Nanobody variants against an FCP1 homology domain-containing protein

Target, an FCP1 homology domain-containing protein (possibly one domain of it): MDQVLVNLFKGAEKVLGYPLDQYKTPEQKQDRWKRINAVKGFWENLEWMPNAKKLYQSITRYDAKVLSAYTNKDPNSKIGKMKWLSKNTNFKRKDIHLVLRSQKQNYAVSDGKPNVLIDDHPKNIKEWESKGGIGVHHTSVSKTMGELKRLGFK

Starting nanobody (VHH): EVQLVESGGGLVQPGGSLTLSCAASGFTVSDLYMAWYRQAPGKKRELVAGINRNGILFYMDSVKGRFTISRDNAKNSVYLQMNSLRAEDTAVYYCATFGGGGPPRPPGLGLNELWGQGTLVTVSS

Modelled complex:
């Protein structure tokens, strides 16, 4: 979800004045989620990533699901992500899995078969693959679409 | 035509060893996720070991340290070395790949699946 469909870094930078993952001081590192948490509607009002609507429309015909991490550091993240998906997508509640990041790799295999994860974070991809899943490391929509074609998606 | 052919199954005593082979045709094994599955009678098919195109390995907990998956790109084959075999390892073993290895998937289905016919491993005293 984050940095694939939803532009979290752009939204966070507007609030923080620096990129979410590029803080310069220990105080910034400790305080960034507190600042984000203070913004009403932060998660639900995030923008789409560039070309992400094209990716979304491409994958919905293949029974795609949302698997996204929320953080206990921002208590609004889970509810806000659910609101964003409801406003911007046709994903049904049964197809949305908002979990702690440590739980994402538990979804790598279903009924003995590998699931495909599209994720921007290399650590999430590595953990997914170590559990028997197939990872697509997202850096752009065009690259992700190319990887999906290689896997047999149209 | 694409296919996977397993071989190397048989009857073995507990504590013994077997090497399973999976020969691929119609595609290159190093380009895809390759996996070994097994199915014991009356049980669901389960993922045993996998190797992705980048060489990242997966093992189910019960075989870790006893089984080794490997890939030989020159022979276009994937292997499962099974050591310290136990009665509970008795199953039909399948080689499989997901994505790229078969006809394009219809909308509304999961990844393309390509399975071998299976090779029986029996661990019995």
């Amino acid at each position: 979800m984050d940095q694939v469909l939803v532009n979290l870094f752009k939204g966070a930078e507007k609030v923080l004045g620096y990129p979410l993952d590029q803080y310069k001081t220990p105080e910034q590192k400790q305080d960034r989620w507190k600042r984000i948490n203070a913004v009403k509607g932060f998660w639900e009002n995030l923008e789409w990533m560039p070309n992400a609507k094209k990716l979304y429309q491409s994958i919905t015909r293949y029974d795609a699901k949302v698997l996204s991490a929320y953080t206990n550091k921002d208590p609004n993240s889970k509810i806000g992500k659910m609101k964003w998906l409801s406003k911007n997508t046709n994903f049904k509640r049964k197809d949305i899995h908002l979990v702690l990041r440590s739980q994402k790799q538990n979804y790598a295999v279903s009924d003995g078969k590998p699931n495909v994860l599209i994720d921007d974070h290399p650590k999430n991809i590595k953990e997914w693959e170590s559990k028997g899943g197939i990872g697509v490391h997202h850096t752009s929509v065009s690259k992700t679409m190319g990887e999906l074609k290689r896997l047999g998606f149209k | 035509e694409v296919q996977l052919v397993e071989s190397g199954g048989g009857l073995v005593q507990p504590g013994g060893s077997l090497t399973l082979s999976c020969a691929a045709s119609g595609f290159t094994v190093s380009d895809l996720y390759m996996a070994w599955y097994r199915q014991a009678p009356g049980k669901k098919r389960e993922l045993v070991a996998g190797i992705n195109r980048n060489g990242i390995l997966f093992y189910m907990d019960s075989v870790k340290g006893r089984f080794t998956i490997s890939r030989d790109n020159a022979k276009n084959s994937v292997y499962l070395q099974m050591n310290s075999l136990r009665a509970e390892d008795t199953a039909v073993y399948y080689c499989a790949t997901f994505g790229g290895g078969g006809p394009p998937r219809p909308p509304g289905l999961g990844l393309n699946e390509l399975w071998g016919q299976g090779t029986l491993v029996t661990v019995s005293s």

The target site has a nonpolar patch formed by Pro114, Val116, Ile134, Leu151 and Phe153. Charged groups come from Lys113 in a loop and from Glu129, Glu147 and Arg150 in helices. Numbering is sequential along each chain and follows no antibody scheme. Every structure and every effect on binding described here comes from computation, not experiment. Each round alters the working design, the best variant so far, and is compared with it.

Round 1. Replacing phenylalanine 98 with valine, in CDR3, gives a variant that underperforms in silico by a wide margin. The ring of Phe98 rests against target Lys113 and Pro114, and with valine the complex cannot be modelled reliably. The shorter side chain probably cannot cover the same surface.

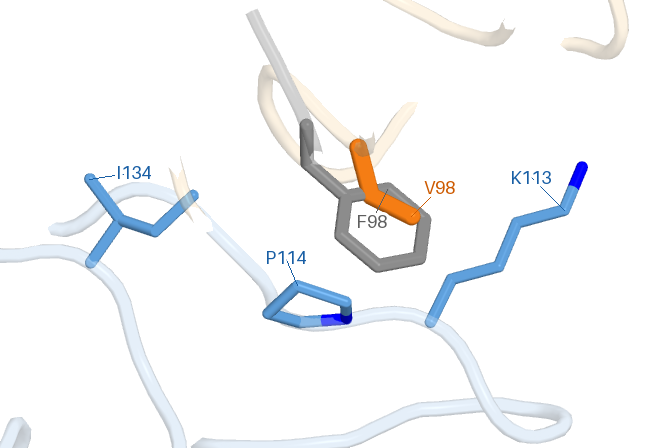
Phenylalanine 98 to valine, with the old side chain gray, the new one orange, and target Lys113, Pro114 and Ile134 blue. Each close-up shows one of several predicted models, with close polar atoms joined by dashes; a bond that most other predictions lack is treated as absent in the text.

Round 2. Glutamate 113 to lysine, also in CDR3, underperforms in silico. Binder Glu113 lies against target Lys113 and forms a salt bridge with it, whereas the variant has no dependable placement. Turning an attractive pair into two positive charges is the likely cause.

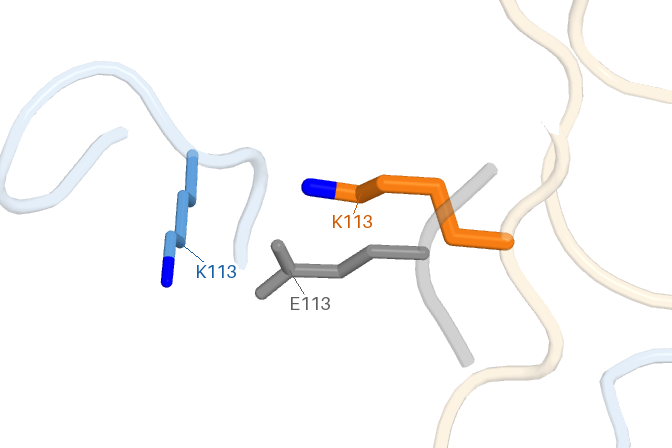
Binder glutamate 113 to lysine, beside target Lys113.

Round 3. With glycine 108 to tyrosine and asparagine 112 to leucine in CDR3, the nanobody performs about the same in silico. Position 108 trades a backbone hydrogen bond with target Arg61 for packing against Lys154. Where the asparagine only grazes target Gly152, the leucine contacts Leu151 and Gly152 and bonds to Leu151 backbone to backbone. Gains and losses may cancel, and the start remains the working design.

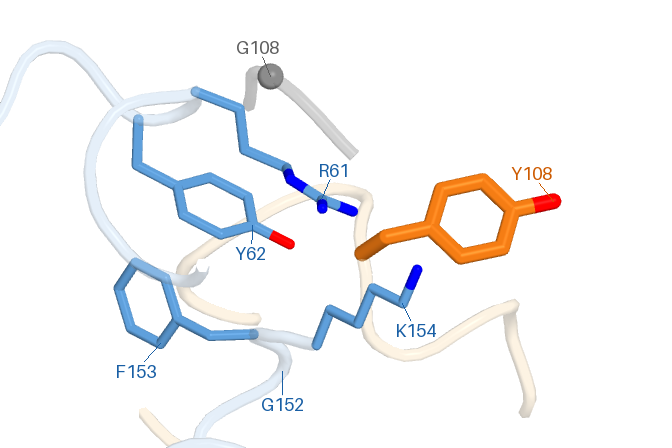
Glycine 108 to tyrosine near target Arg61, Tyr62 and Lys154, with the old binder laid onto the new pose.

Round 4. Tyrosine 33 to threonine, phenylalanine 98 to isoleucine and leucine 109 to proline together underperform heavily in silico. In CDR1, Tyr33 covers target Pro114 and Ile134 and hydrogen-bonds to the Gly132 backbone, while binder Leu109 has no lasting contact. No convincing complex emerges, plausibly because both rings that meet target Pro114 are gone, though proline could also distort CDR3.

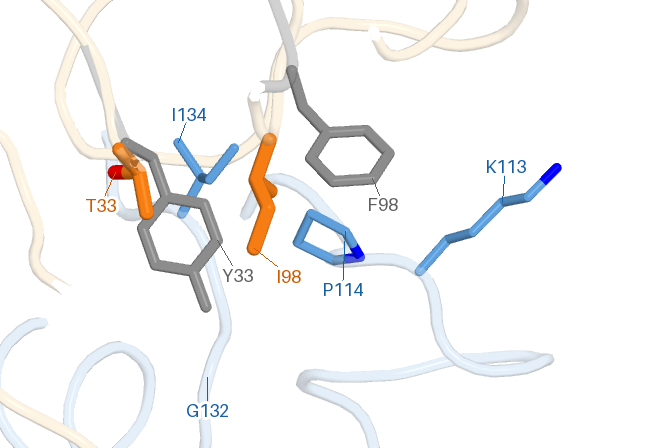
Tyrosine 33 to threonine and phenylalanine 98 to isoleucine, overlaid on the earlier pose, with target Lys113, Pro114, Gly132 and Ile134.

Round 5. Asparagine 52 to threonine in CDR2, paired with proline 107 to glutamate in CDR3, outperforms the working design in silico. Thr52 packs against target Glu129 in place of the asparagine's hydrogen bond, and Glu107 merely brushes target Lys154. The binder's Gly108 backbone switches its bond from target Arg61 to Tyr62, Gly110 gains a backbone bond with target Gly152, and Leu111 reaches target Ile134. A better seated CDR3 may be responsible, but neither replacement can be credited alone. Both are carried forward.

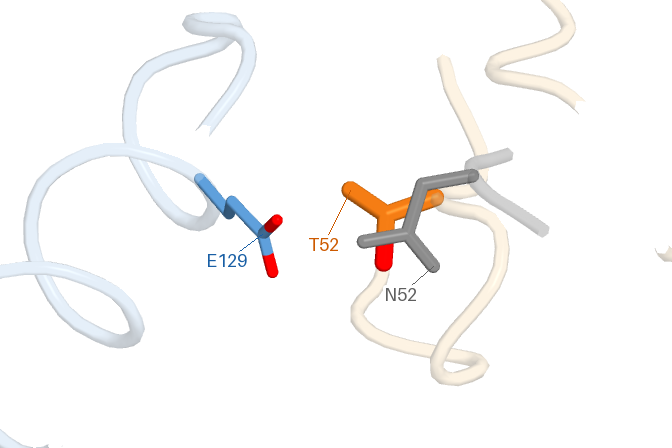
Asparagine 52 to threonine, beside target Glu129.

Round 6. Combining aspartate 31 to tyrosine, isoleucine 56 to valine and glycine 110 to alanine makes the design underperform severely in silico. Beforehand, Asp31 hardly meets target Arg150, Ile56 in CDR2 lies along target Lys126, Glu129 and Ser130, and Gly110 bonds to the target Gly152 backbone. The variant's placement is uncertain. Valine may cover less of the helix, or added bulk at the other positions may disturb the loops.

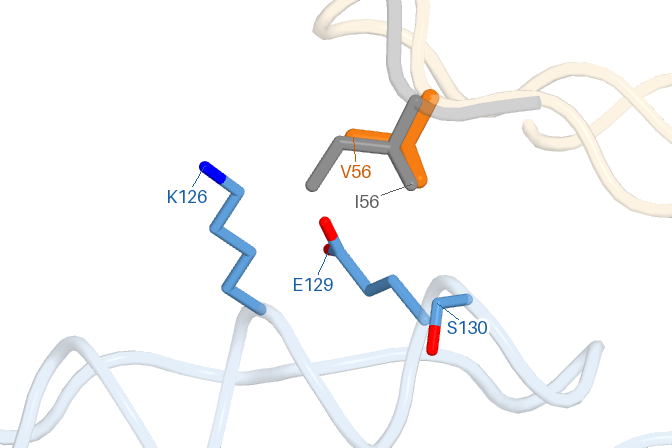
Isoleucine 56 to valine, with target Lys126, Glu129 and Ser130.

Round 7. Arginine 105 to lysine, in CDR3, outperforms in silico and joins the working design. The arginine only skims target Gly152 and the lysine has no consistent partner, so local contacts do not explain the result. The effect may be indirect: in CDR2, Thr52 gains a hydrogen bond to target Glu129, and Arg53 picks up the target's Gly135 backbone and Leu151.

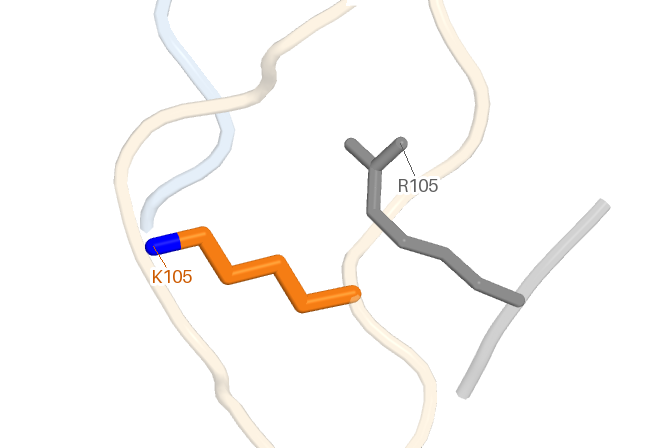
Arginine 105 to lysine, with the old binder laid onto the new pose and no target residue near enough to draw.

Round 8. A variant carrying tyrosine 33 to alanine, arginine 53 to proline and isoleucine 56 to leucine greatly underperforms in silico. It yields no trustworthy complex. The replacements remove the Tyr33 ring, take away the arginine that forms a salt bridge with target Glu147, and reshape the side chain lying along the target's Glu129 helix. Any of these could contribute.

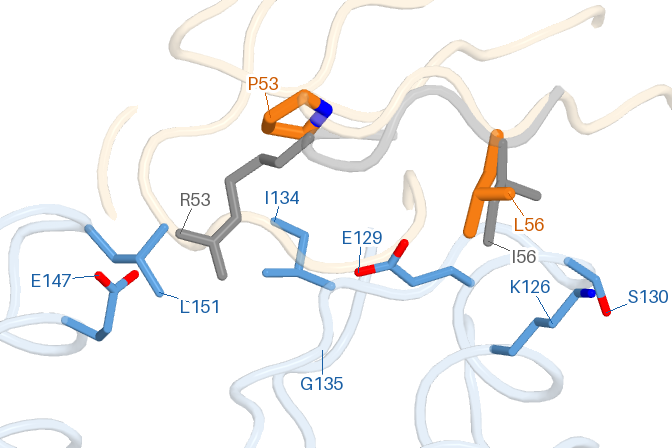
Arginine 53 to proline and isoleucine 56 to leucine, overlaid on the earlier pose, with target Lys126, Glu129, Glu147 and Leu151.

Round 9. Leucine 32 to asparagine, asparagine 54 to arginine and proline 106 to arginine jointly outperform in silico. In CDR2, Asn54 touches and hydrogen-bonds to target Glu129. Arg54 makes this a salt bridge and also reaches target Ile125 and the Gly135 backbone, while binder Arg53 lets go of Gly135 and Leu151. Asn32 only grazes target Arg150, and position 106 has no stable contact before or after. The long, positive side chain at 54 is thus the likeliest contributor, although it is not tested alone. All three replacements are kept.

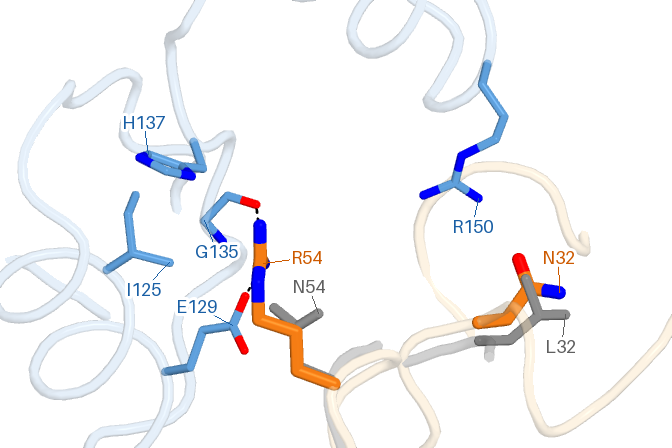
Asparagine 54 to arginine and leucine 32 to asparagine, with target Ile125, Glu129, Gly135 and Arg150.

Round 10. Asparagine 32 to aspartate with isoleucine 56 to leucine underperforms sharply in silico. Asp32 gains a salt bridge with target Arg150, but Leu56 keeps only faint contact with target Lys126, Glu129 and Ser130. Binder Thr52 also loses its hydrogen bond, and Arg54 its packing. Isoleucine branches nearer the backbone than leucine, and that shape may help seat all of CDR2 on the helix.

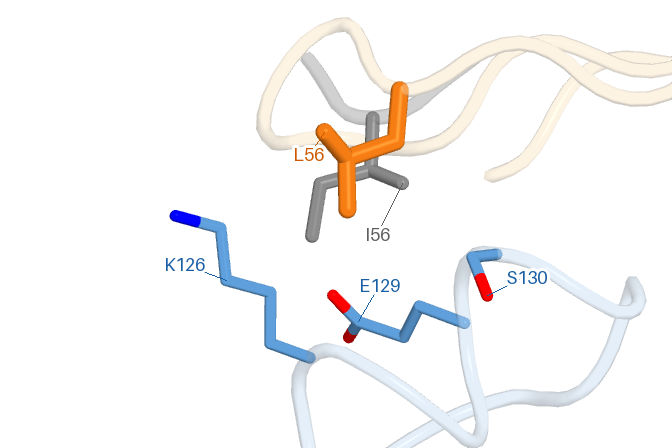
Isoleucine 56 to leucine, with target Lys126, Glu129 and Ser130.

Round 11. With tyrosine 33 to asparagine, arginine 54 to phenylalanine and phenylalanine 58 to isoleucine, the design underperforms in silico by a large margin. No reliable arrangement is found. Phenylalanine cannot supply the salt bridge to target Glu129, and the smaller residues at 33 and 58 probably cannot stand in for the rings that both meet target Gly132.

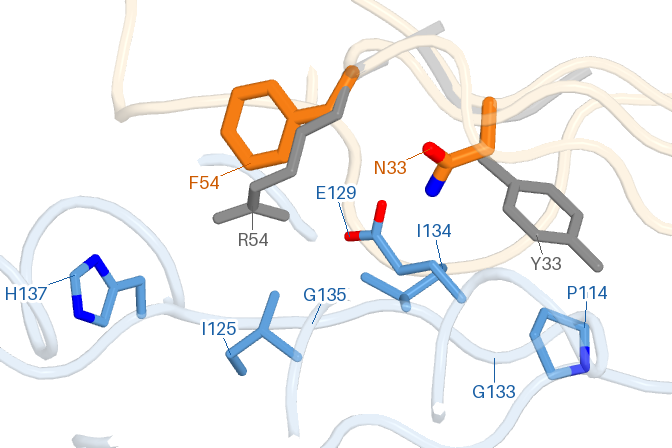
Arginine 54 to phenylalanine and tyrosine 33 to asparagine, overlaid on the earlier pose, with target Pro114, Ile125, Glu129 and Ile134.

Round 12. Threonine 52 to isoleucine plus leucine 109 to arginine underperforms in silico. Ile52 still touches target Glu129 but lacks a hydroxyl to bond with it, and Arg54 loses its packing on that helix. Arg109, unlike the leucine, hydrogen-bonds to target Asn115 and the Pro114 backbone. The new CDR3 contacts apparently do not make up for a looser CDR2.

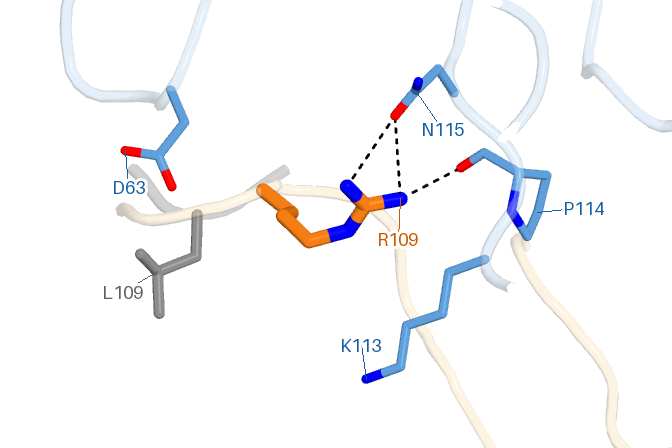
Leucine 109 to arginine near target Asp63, Pro114 and Asn115, with the old binder laid onto the new pose.

Round 13. Changing tyrosine 33 to glycine and leucine 57 to proline produces a variant that strongly underperforms in silico. Gly33 retains none of the tyrosine's contacts, and position 57 loses its light touch on target Ser130. The nanobody shifts, and its framework residues Tyr37 and Leu47 leave target Gly112 and Val109, respectively. This suggests that Tyr33 helps set the orientation, though a proline in CDR2 may also move it.

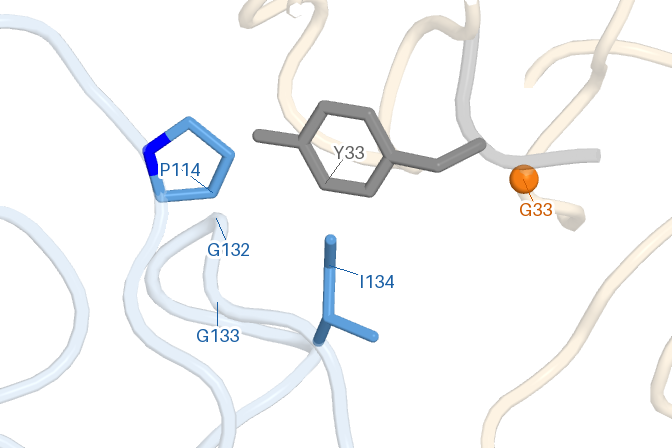
Tyrosine 33 to glycine, with target Pro114, Gly132 and Ile134.

Round 14. The CDR3 replacements glycine 99 to phenylalanine, glycine 108 to tyrosine and leucine 111 to serine underperform in silico as a group. Leu111 covers target Val116, Ile134, Leu151 and Phe153. In the variant, Phe99 takes over those same partners, while Ser111 and Tyr108 make no sustained contact. Backbone bonds from binder Gly100 and Asn112 to target Arg150 and Leu151 disappear, so filling the patch from position 99 may compromise the loop's fit.

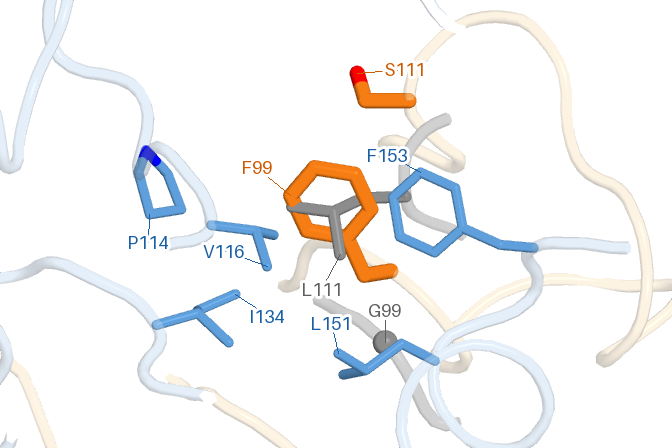
Glycine 99 to phenylalanine and leucine 111 to serine, with target Val116, Ile134, Leu151 and Phe153.

Round 15. Asparagine 32 to tyrosine, leucine 57 to isoleucine and glutamate 107 to arginine leave performance roughly level in silico and are not adopted. Tyr32 leans more fully on target Arg150, but binder Gly100 loses its backbone bond to that residue. Neither Ile57 nor Arg107 engages the target steadily, which may be why even a charge reversal is tolerated.

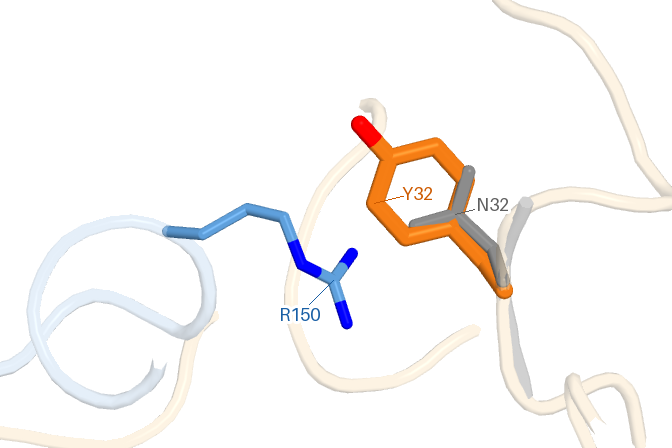
Asparagine 32 to tyrosine, beside target Arg150.

Round 16. Tyrosine 33 to phenylalanine together with glycine 99 to glutamate underperforms by a long way in silico. Phe33 still meets target Gly132 and Ile134 but loses Pro114 and the hydrogen bond to Gly132. Glu99 turns glycine's marginal contacts into a salt bridge with target Arg150 and packing against Leu151. The missing hydroxyl may be costly, as may a charge next to the nonpolar patch, and this pair cannot separate the two.

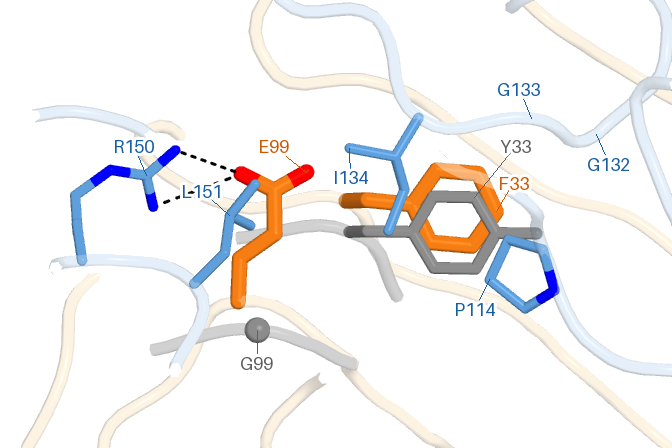
Tyrosine 33 to phenylalanine and glycine 99 to glutamate, with target Pro114, Gly132, Ile134, Arg150 and Leu151.

The best design overall is that of round 9, which differs from the start at Asn32, Thr52, Arg54, Lys105, Arg106 and Glu107. It far outperforms the start in silico, and its interface is predicted with moderate confidence.

Final nanobody: EVQLVESGGGLVQPGGSLTLSCAASGFTVSDNYMAWYRQAPGKKRELVAGITRRGILFYMDSVKGRFTISRDNAKNSVYLQMNSLRAEDTAVYYCATFGGGGPPKREGLGLNELWGQGTLVTVSS

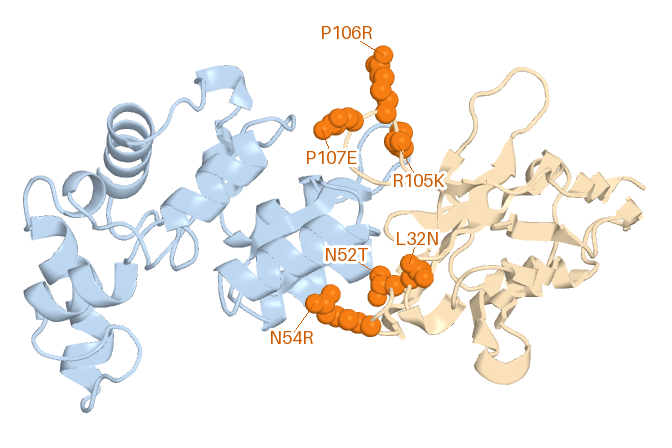
The whole final complex, with the target pale blue, the binder pale orange, and side chains that differ from the start as orange spheres.

Against this target, the predictions favor a binder with aromatic rings at 33 and 98 around target Pro114, preferably tyrosine at 33 so that it can bond to the Gly132 backbone. They also favor glutamate at binder position 113 opposite target Lys113, and leucine at 111 on the nonpolar patch, with the CDR3 backbone bonded to target Arg150 and Leu151. In CDR2, the preferred set is a small hydrogen-bonding Thr52 and a long, positive Arg54 at target Glu129, Ile56 and Phe58 along and just beyond that helix, and Arg53 facing target Glu147.

The predictions disfavor shrinking the binder's rings, a positive charge at 113, leucine or valine at 56, and larger residues in place of Gly99. Apart from positions 98 and 113, these preferences rest on combined replacements and are less certain. New contacts, including salt bridges to target Arg150, bring no predicted advantage in variants that also give up these central ones.